# Mutating a nanobody against prolactin

The starting design is a nanobody modelled against the helices and N-terminal loop of the hormone prolactin.

Nanobody (the binder): EVQLVESGGGVVQPGGSLRLSCAASGFSISSYWMSWVRQAPGKGPEWVSSISKNGNLKMYADSVKGRFTISRDNSKNTLYLQMNSLRPEDTALYYCAKDISSGFEFERSSQGTLVTVSS

Prolactin (the target): IPVCPRGSVRCQVSLPDLFDRAVMLSHYIHSLSSDMFHEFNKQYALGRGFIPRAINSCHTSSISTPEDKDQAQQTHHEVLMDLILGLLRSWNDPLDHLASEVHSLPKAPSALLTKATEVKEENQRLLEGIEKIVDQVHPGAKENKAYSVWSGLPSLQTTDEDARLFAFYNLFRCLRRDSHKIDSYLKLLKCRIVYNNNC

Residues are numbered sequentially along each chain, without an antibody numbering scheme. On the helices, binder Trp33, Leu57, Met59 and Phe104 gather around target Leu25, while binder Lys53 and Glu105 form salt bridges with target Glu121 and Lys132, respectively. Along the loop, binder Phe106 and Arg108 pair backbone to backbone with target Cys11 and Val9.

All structures here, and all verdicts on whether a mutation strengthens, weakens or maintains binding, are computed rather than measured.

## Round 1

Q: What happens when the binder takes Trp33 to Glu, Ser101 to Pro and Ser102 to Glu?

A: The trio is predicted to be severely damaging, and the starting design stays. Trp33 had rested against target Leu25, Glu122 and Arg125, and Ser102 against that same arginine. The variant cannot be placed reliably, so its contacts are unknown. Trading a large aromatic ring for a charge beside a leucine is a plausible cost, but no mutation is isolated.

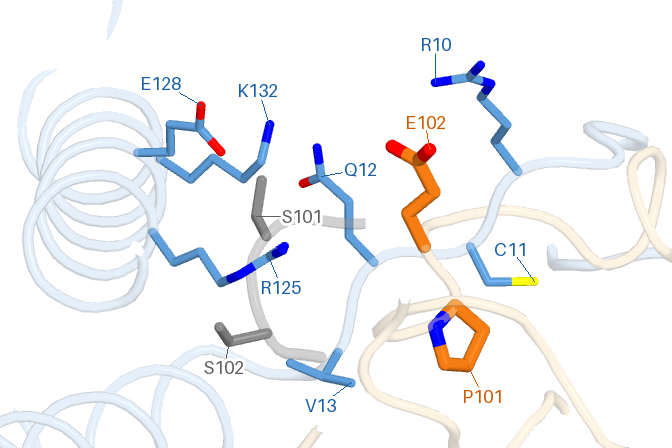
Ser101 to Pro and Ser102 to Glu are laid onto the earlier pose, with old side chains gray, new ones orange, and target residues, including Arg125, Glu128 and Lys132, blue. Only one of the repeated predictions is pictured each time, with dashes for its possible hydrogen bonds; some don't hold up in repeat predictions, and the text doesn't count them.

## Round 2

Q: How does Ser52 to Asn fare?

A: It is predicted to be tolerated, with essentially no change, and is not kept. Serine had no steady partner, whereas the longer asparagine hydrogen-bonds to target Glu118 and Glu122. These bonds may only repay the cost of displacing water.

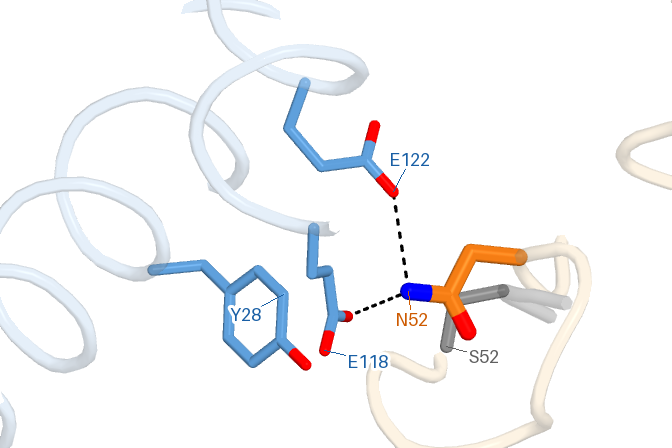
Ser52 to Asn is shown with target Tyr28, Glu118 and Glu122.

## Round 3

Q: What comes of pairing Asn56 to Arg with Phe106 to Leu?

A: The pair is predicted to be damaging and is dropped. Binder position 56 exchanges contact with target Tyr28 for a salt bridge to target Glu118, which loses its hydrogen bond from binder Asn54. Leu106 keeps the backbone bond to target Cys11 but leaves target Val13. The losses may outweigh the gains, which include a salt bridge from binder Asp99 to target Arg21.

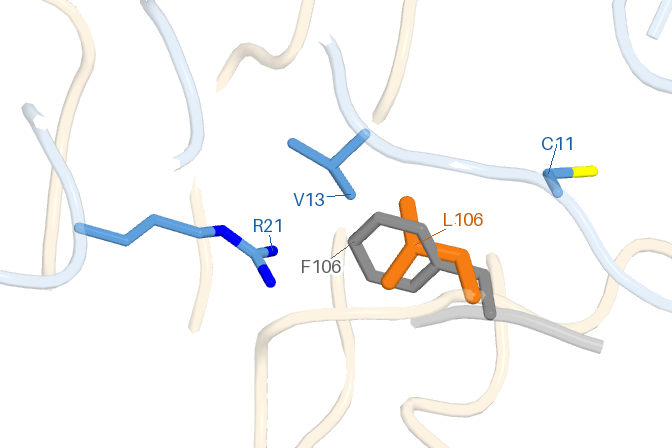
Phe106 to Leu appears with target Cys11, Val13 and Arg21.

## Round 4

Q: What about Trp33 to Gln with Phe106 to Leu?

A: Predicted to be damaging, this pair leaves the starting design in place. Gln33 only grazes target Arg21 and Arg125, giving up tryptophan's broad packing and its hydrogen bond to target Glu122. Binder Met59 also slips off target Leu25. Since Leu106 retains both of phenylalanine's contacts here, the missing tryptophan is a reasonable, though unproven, suspect.

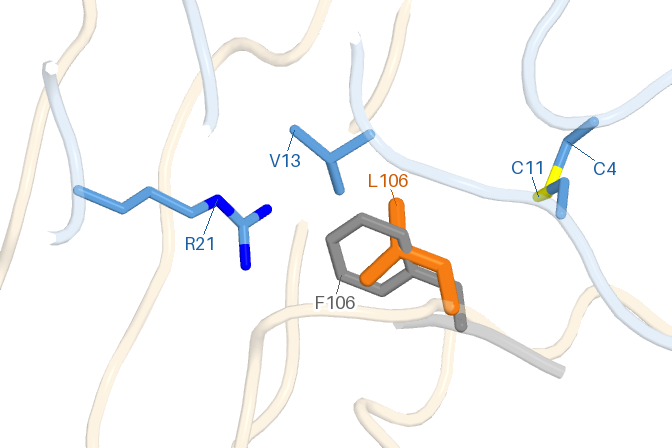
Phe106 to Leu is drawn with target Cys4, Cys11, Val13 and Arg21.

## Round 5

Q: How does the design respond to Ser52 to Asn, Ile100 to Leu and Glu105 to Gly?

A: Together they are predicted to be advantageous, and all three enter the best design so far. Asn52 again bonds to target Glu118 and Glu122. Leu100 gives up isoleucine's contact with target Arg10, and Gly105 loses the salt bridge to target Lys132, merely brushing the target's loop. Asn52 alone made no difference, so the gain presumably involves the other mutations or the combination. The contacts do not explain it.

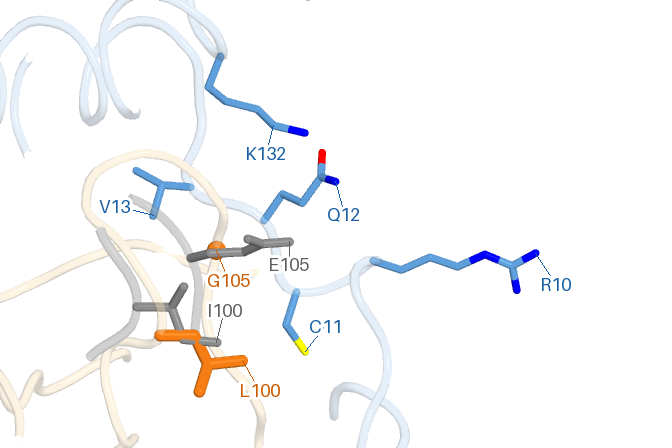
Glu105 to Gly and Ile100 to Leu are shown with target Arg10, Cys11, Val13 and Lys132.

## Round 6

Q: What follows from Leu57 to His, Ser101 to Ala and Gly105 to Ala?

A: A severely damaging effect is predicted, and none is kept. Leu57 had spanned target Leu25 and Tyr28, but histidine holds only the tyrosine, and binder Trp33 also loses target Leu25. Both alanines make only glancing contacts, like the residues they replace. A polar ring may suit this hydrophobic patch poorly, despite new hydrogen bonds elsewhere.

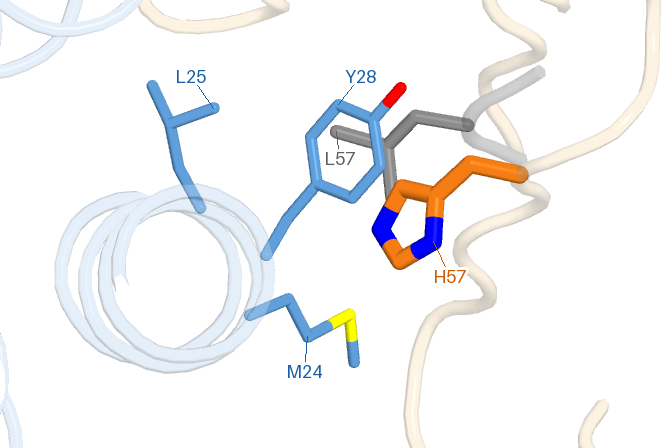
Leu57 to His appears with target Met24, Leu25 and Tyr28.

## Round 7

Q: What does Leu57 to His do alongside Gly105 to Asn?

A: This pair is also predicted to be severely damaging and is discarded. Asn105 gains contact with target Lys132, but binder positions 57 and 33 again lose target Leu25, and binder Met59 leaves target Arg21. The repetition points toward histidine, although both variants also remove Gly105, whose flexibility could matter.

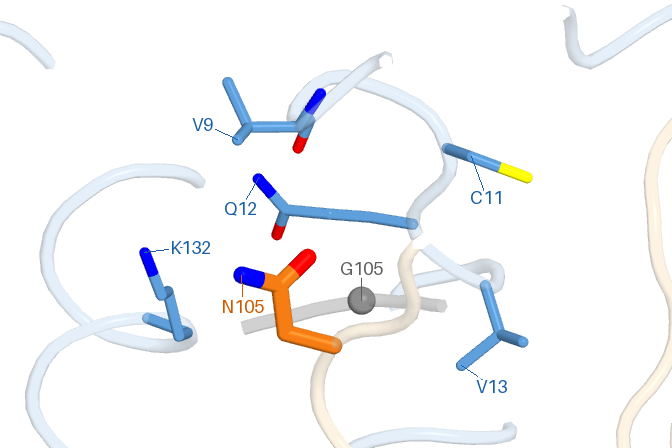
Gly105 to Asn is drawn with target Cys11, Val13 and Lys132.

## Round 8

Q: What is the effect of Leu57 to Ile alone?

A: It is predicted to be highly damaging, so leucine stays. Isoleucine keeps target Tyr28 but misses target Leu25. Binder Trp33 loses target Leu25 and Arg125, and binder Asn52 loses its bond to target Glu118. Isoleucine is similarly hydrophobic but branches nearer the backbone, which suggests that shape matters here.

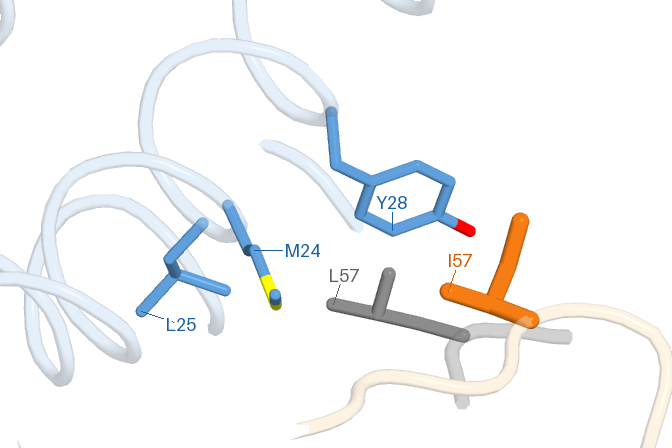
Leu57 to Ile is shown with target Met24, Leu25 and Tyr28.

## Round 9

Q: How do Trp33 to His and Ser50 to Tyr fare together?

A: They are predicted to be damaging and are left behind. Of tryptophan's three packing partners, the smaller histidine keeps only target Arg125. Tyr50 leans on and hydrogen-bonds to that arginine, replacing serine's bond to target Arg21. Binder Leu57 and Met59 both lose target Leu25, so the new contacts probably fail to offset a loosened hydrophobic cluster.

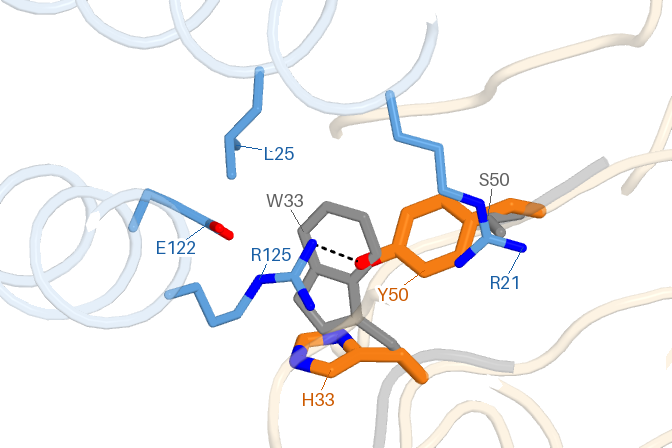
Trp33 to His and Ser50 to Tyr appear with target Arg21, Leu25, Glu122 and Arg125.

## Round 10

Q: What does Asn56 to Arg do by itself?

A: The mutation is predicted to be advantageous and joins the best design so far. Both side chains lie against target Tyr28, so the contacts show no clear cause. Arginine may cover the ring better or complement the nearby target Glu118. It belonged to a damaging pair in round 3, a reminder that a combination's result need not apply to each member.

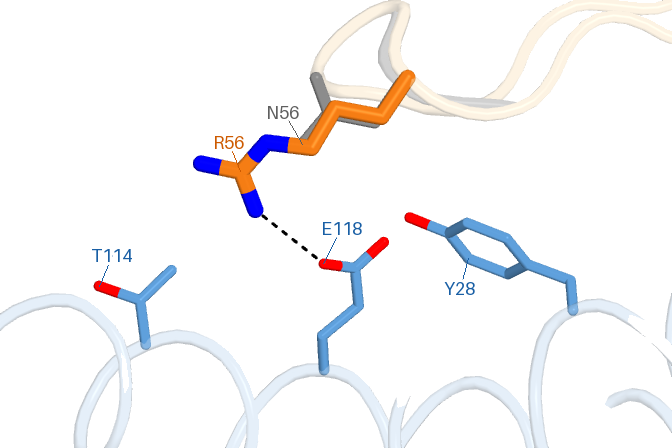
Asn56 to Arg is drawn with target Tyr28, Thr114 and Glu118.

## Round 11

Q: What happens with Met59 to Tyr and Leu100 to Tyr?

A: The prediction is severely damaging, and neither is kept. In the best design so far, Met59 fits against target Arg21, Met24 and Leu25, and Leu100 now touches target Arg10. No dependable arrangement emerges for the variant. A rigid ring may not fit where flexible methionine does, but either tyrosine could be responsible.

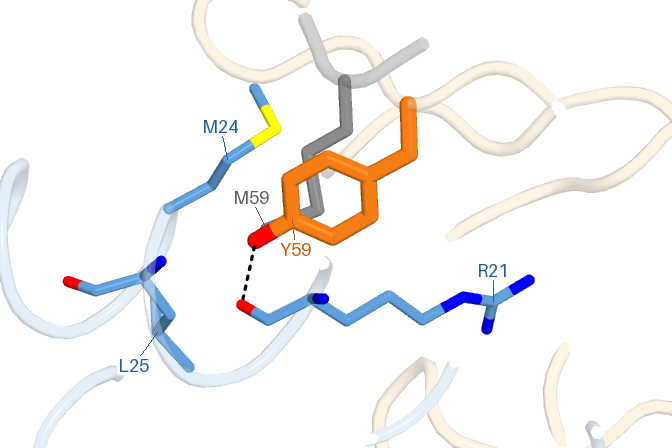
Met59 to Tyr is shown with target Arg21, Met24 and Leu25.

## Round 12

Q: What results from Asp99 to Asn with Gly103 to Arg?

A: Predicted to be highly damaging, the pair is rejected. Asp99 had formed a salt bridge with target Arg21, while Gly103 had no lasting contact. The variant's position on prolactin is uncertain. Removing a negative charge and adding a bulky positive one may both be unwelcome on this arginine-rich surface.

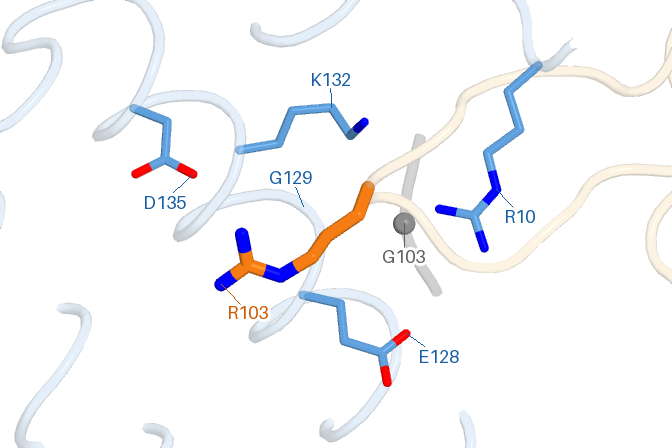
Gly103 to Arg is laid onto the earlier pose with target Arg10, Glu128, Gly129 and Lys132.

## Round 13

Q: How does the design take Leu57 to Gly?

A: This is predicted to be severely damaging, and leucine remains. Lacking a side chain, Gly57 loses target Leu25 and scarcely reaches target Tyr28. Binder Arg56 also comes off that tyrosine, and binder Met59 off target Arg21, suggesting that leucine helps seat its neighbours.

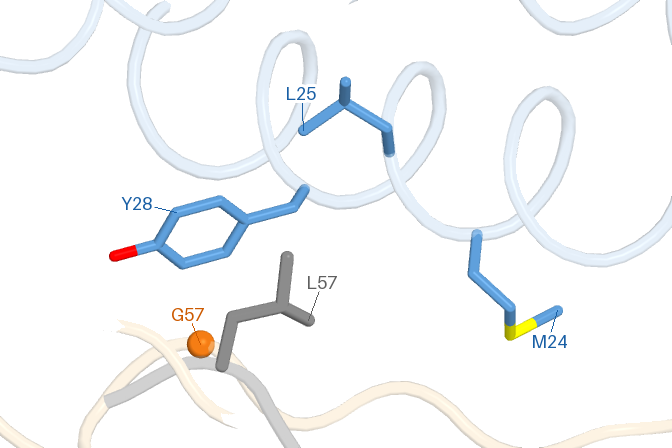
Leu57 to Gly appears with target Met24, Leu25 and Tyr28.

## Round 14

Q: What about Arg56 to Leu with Leu57 to Ile?

A: The pair is predicted to be highly damaging and is set aside. Leu56 only skims target Tyr28, where arginine had packed, and Ile57 again misses target Leu25. A new contact between binder Phe104 and target Arg125 does not rescue it. Given round 8, isoleucine could account for much of the loss.

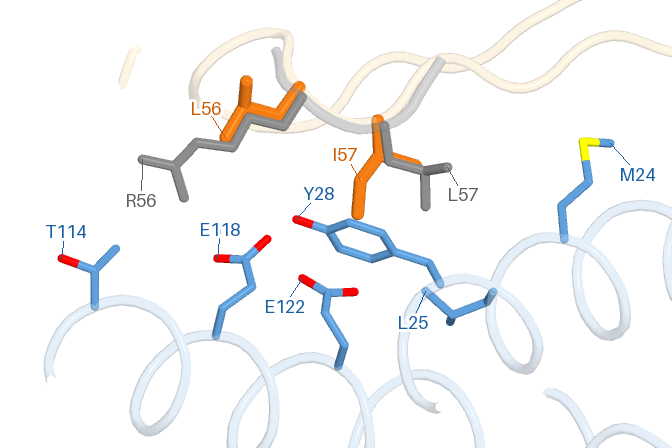
Arg56 to Leu and Leu57 to Ile are drawn with target Leu25, Tyr28 and Glu118.

## Round 15

Q: What comes of Ser101 to Pro with Phe106 to Leu?

A: The combination is predicted to be advantageous, and both are kept. Pro101 settles against target Arg125, which serine only brushed. Leu106 keeps the backbone bond to target Cys11 but sheds phenylalanine's packing there and on target Val13. Binder Trp47, Tyr95 and Asp99 gain contacts with target Asp17, Cys4 and Arg125, respectively, while binder Arg56 leaves target Tyr28 and binder Leu57 leaves target Leu25. Proline may stiffen the binder's loop in a useful shape, but neither mutation is tested alone, and both appeared earlier in damaging combinations.

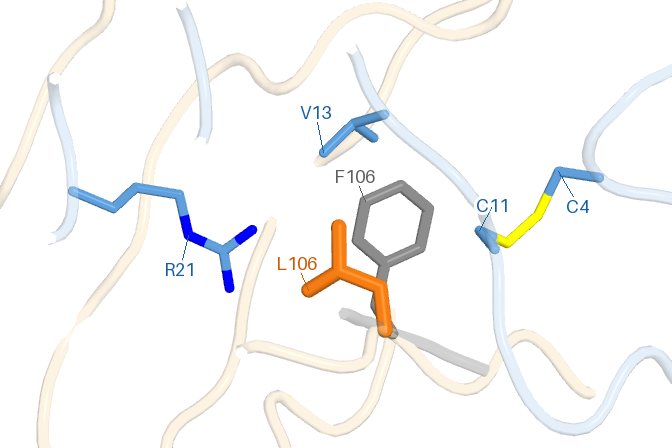
Phe106 to Leu is shown with target Cys4, Cys11, Val13 and Arg21.

## The resulting design

The overall best design comes from round 15: EVQLVESGGGVVQPGGSLRLSCAASGFSISSYWMSWVRQAPGKGPEWVSSINKNGRLKMYADSVKGRFTISRDNSKNTLYLQMNSLRPEDTALYYCAKDLPSGFGLERSSQGTLVTVSS

It carries Ser52 to Asn, Asn56 to Arg, Ile100 to Leu, Ser101 to Pro, Glu105 to Gly and Phe106 to Leu. It is predicted to bind far better than the starting design, with a confidently modelled interface.

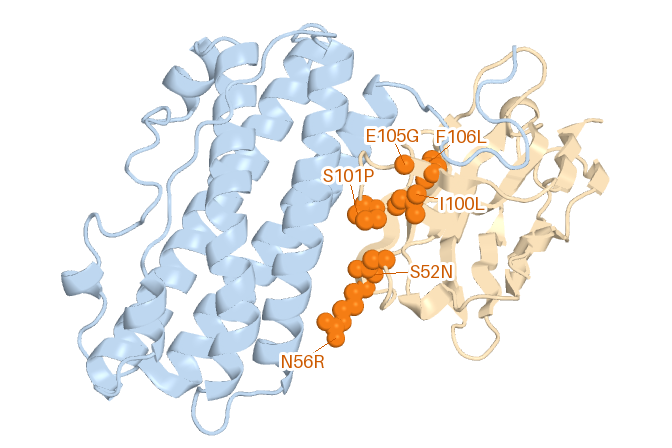
The whole final complex shows the target in pale blue and the binder in pale orange, with side chains that differ from the start as orange spheres.

## What prolactin wants from a binder

The predictions favor a closely fitted hydrophobic core over target Arg21, Leu25 and Tyr28: a large aromatic Trp33, Leu57, a flexible Met59, and Phe104, which packs widely but is never mutated. The evidence is clearest for binder Leu57, where even isoleucine is highly damaging. The final design lacks its contact with target Leu25, so overall fit probably matters more than that one contact.

Around the core, they favor complementary polar groups: binder Asn52, Asn54 and Arg56 toward target Glu118, binder Lys53 toward target Glu121, and an acidic binder Asp99 between target Arg21 and Arg125. The binder's long loop does best with Leu100, Pro101, Gly105 and Leu106 in combination, while backbone hydrogen bonds from binder positions 106 and 108 hold the target's N-terminal loop.

The predictions argue against replacing Leu57 and, on evidence from combined mutations only, against shrinking Trp33, placing tyrosines at 59 and 100, or making positions 99 and 103 more positive. An extra hydrogen bond or salt bridge does not by itself ensure better predicted binding.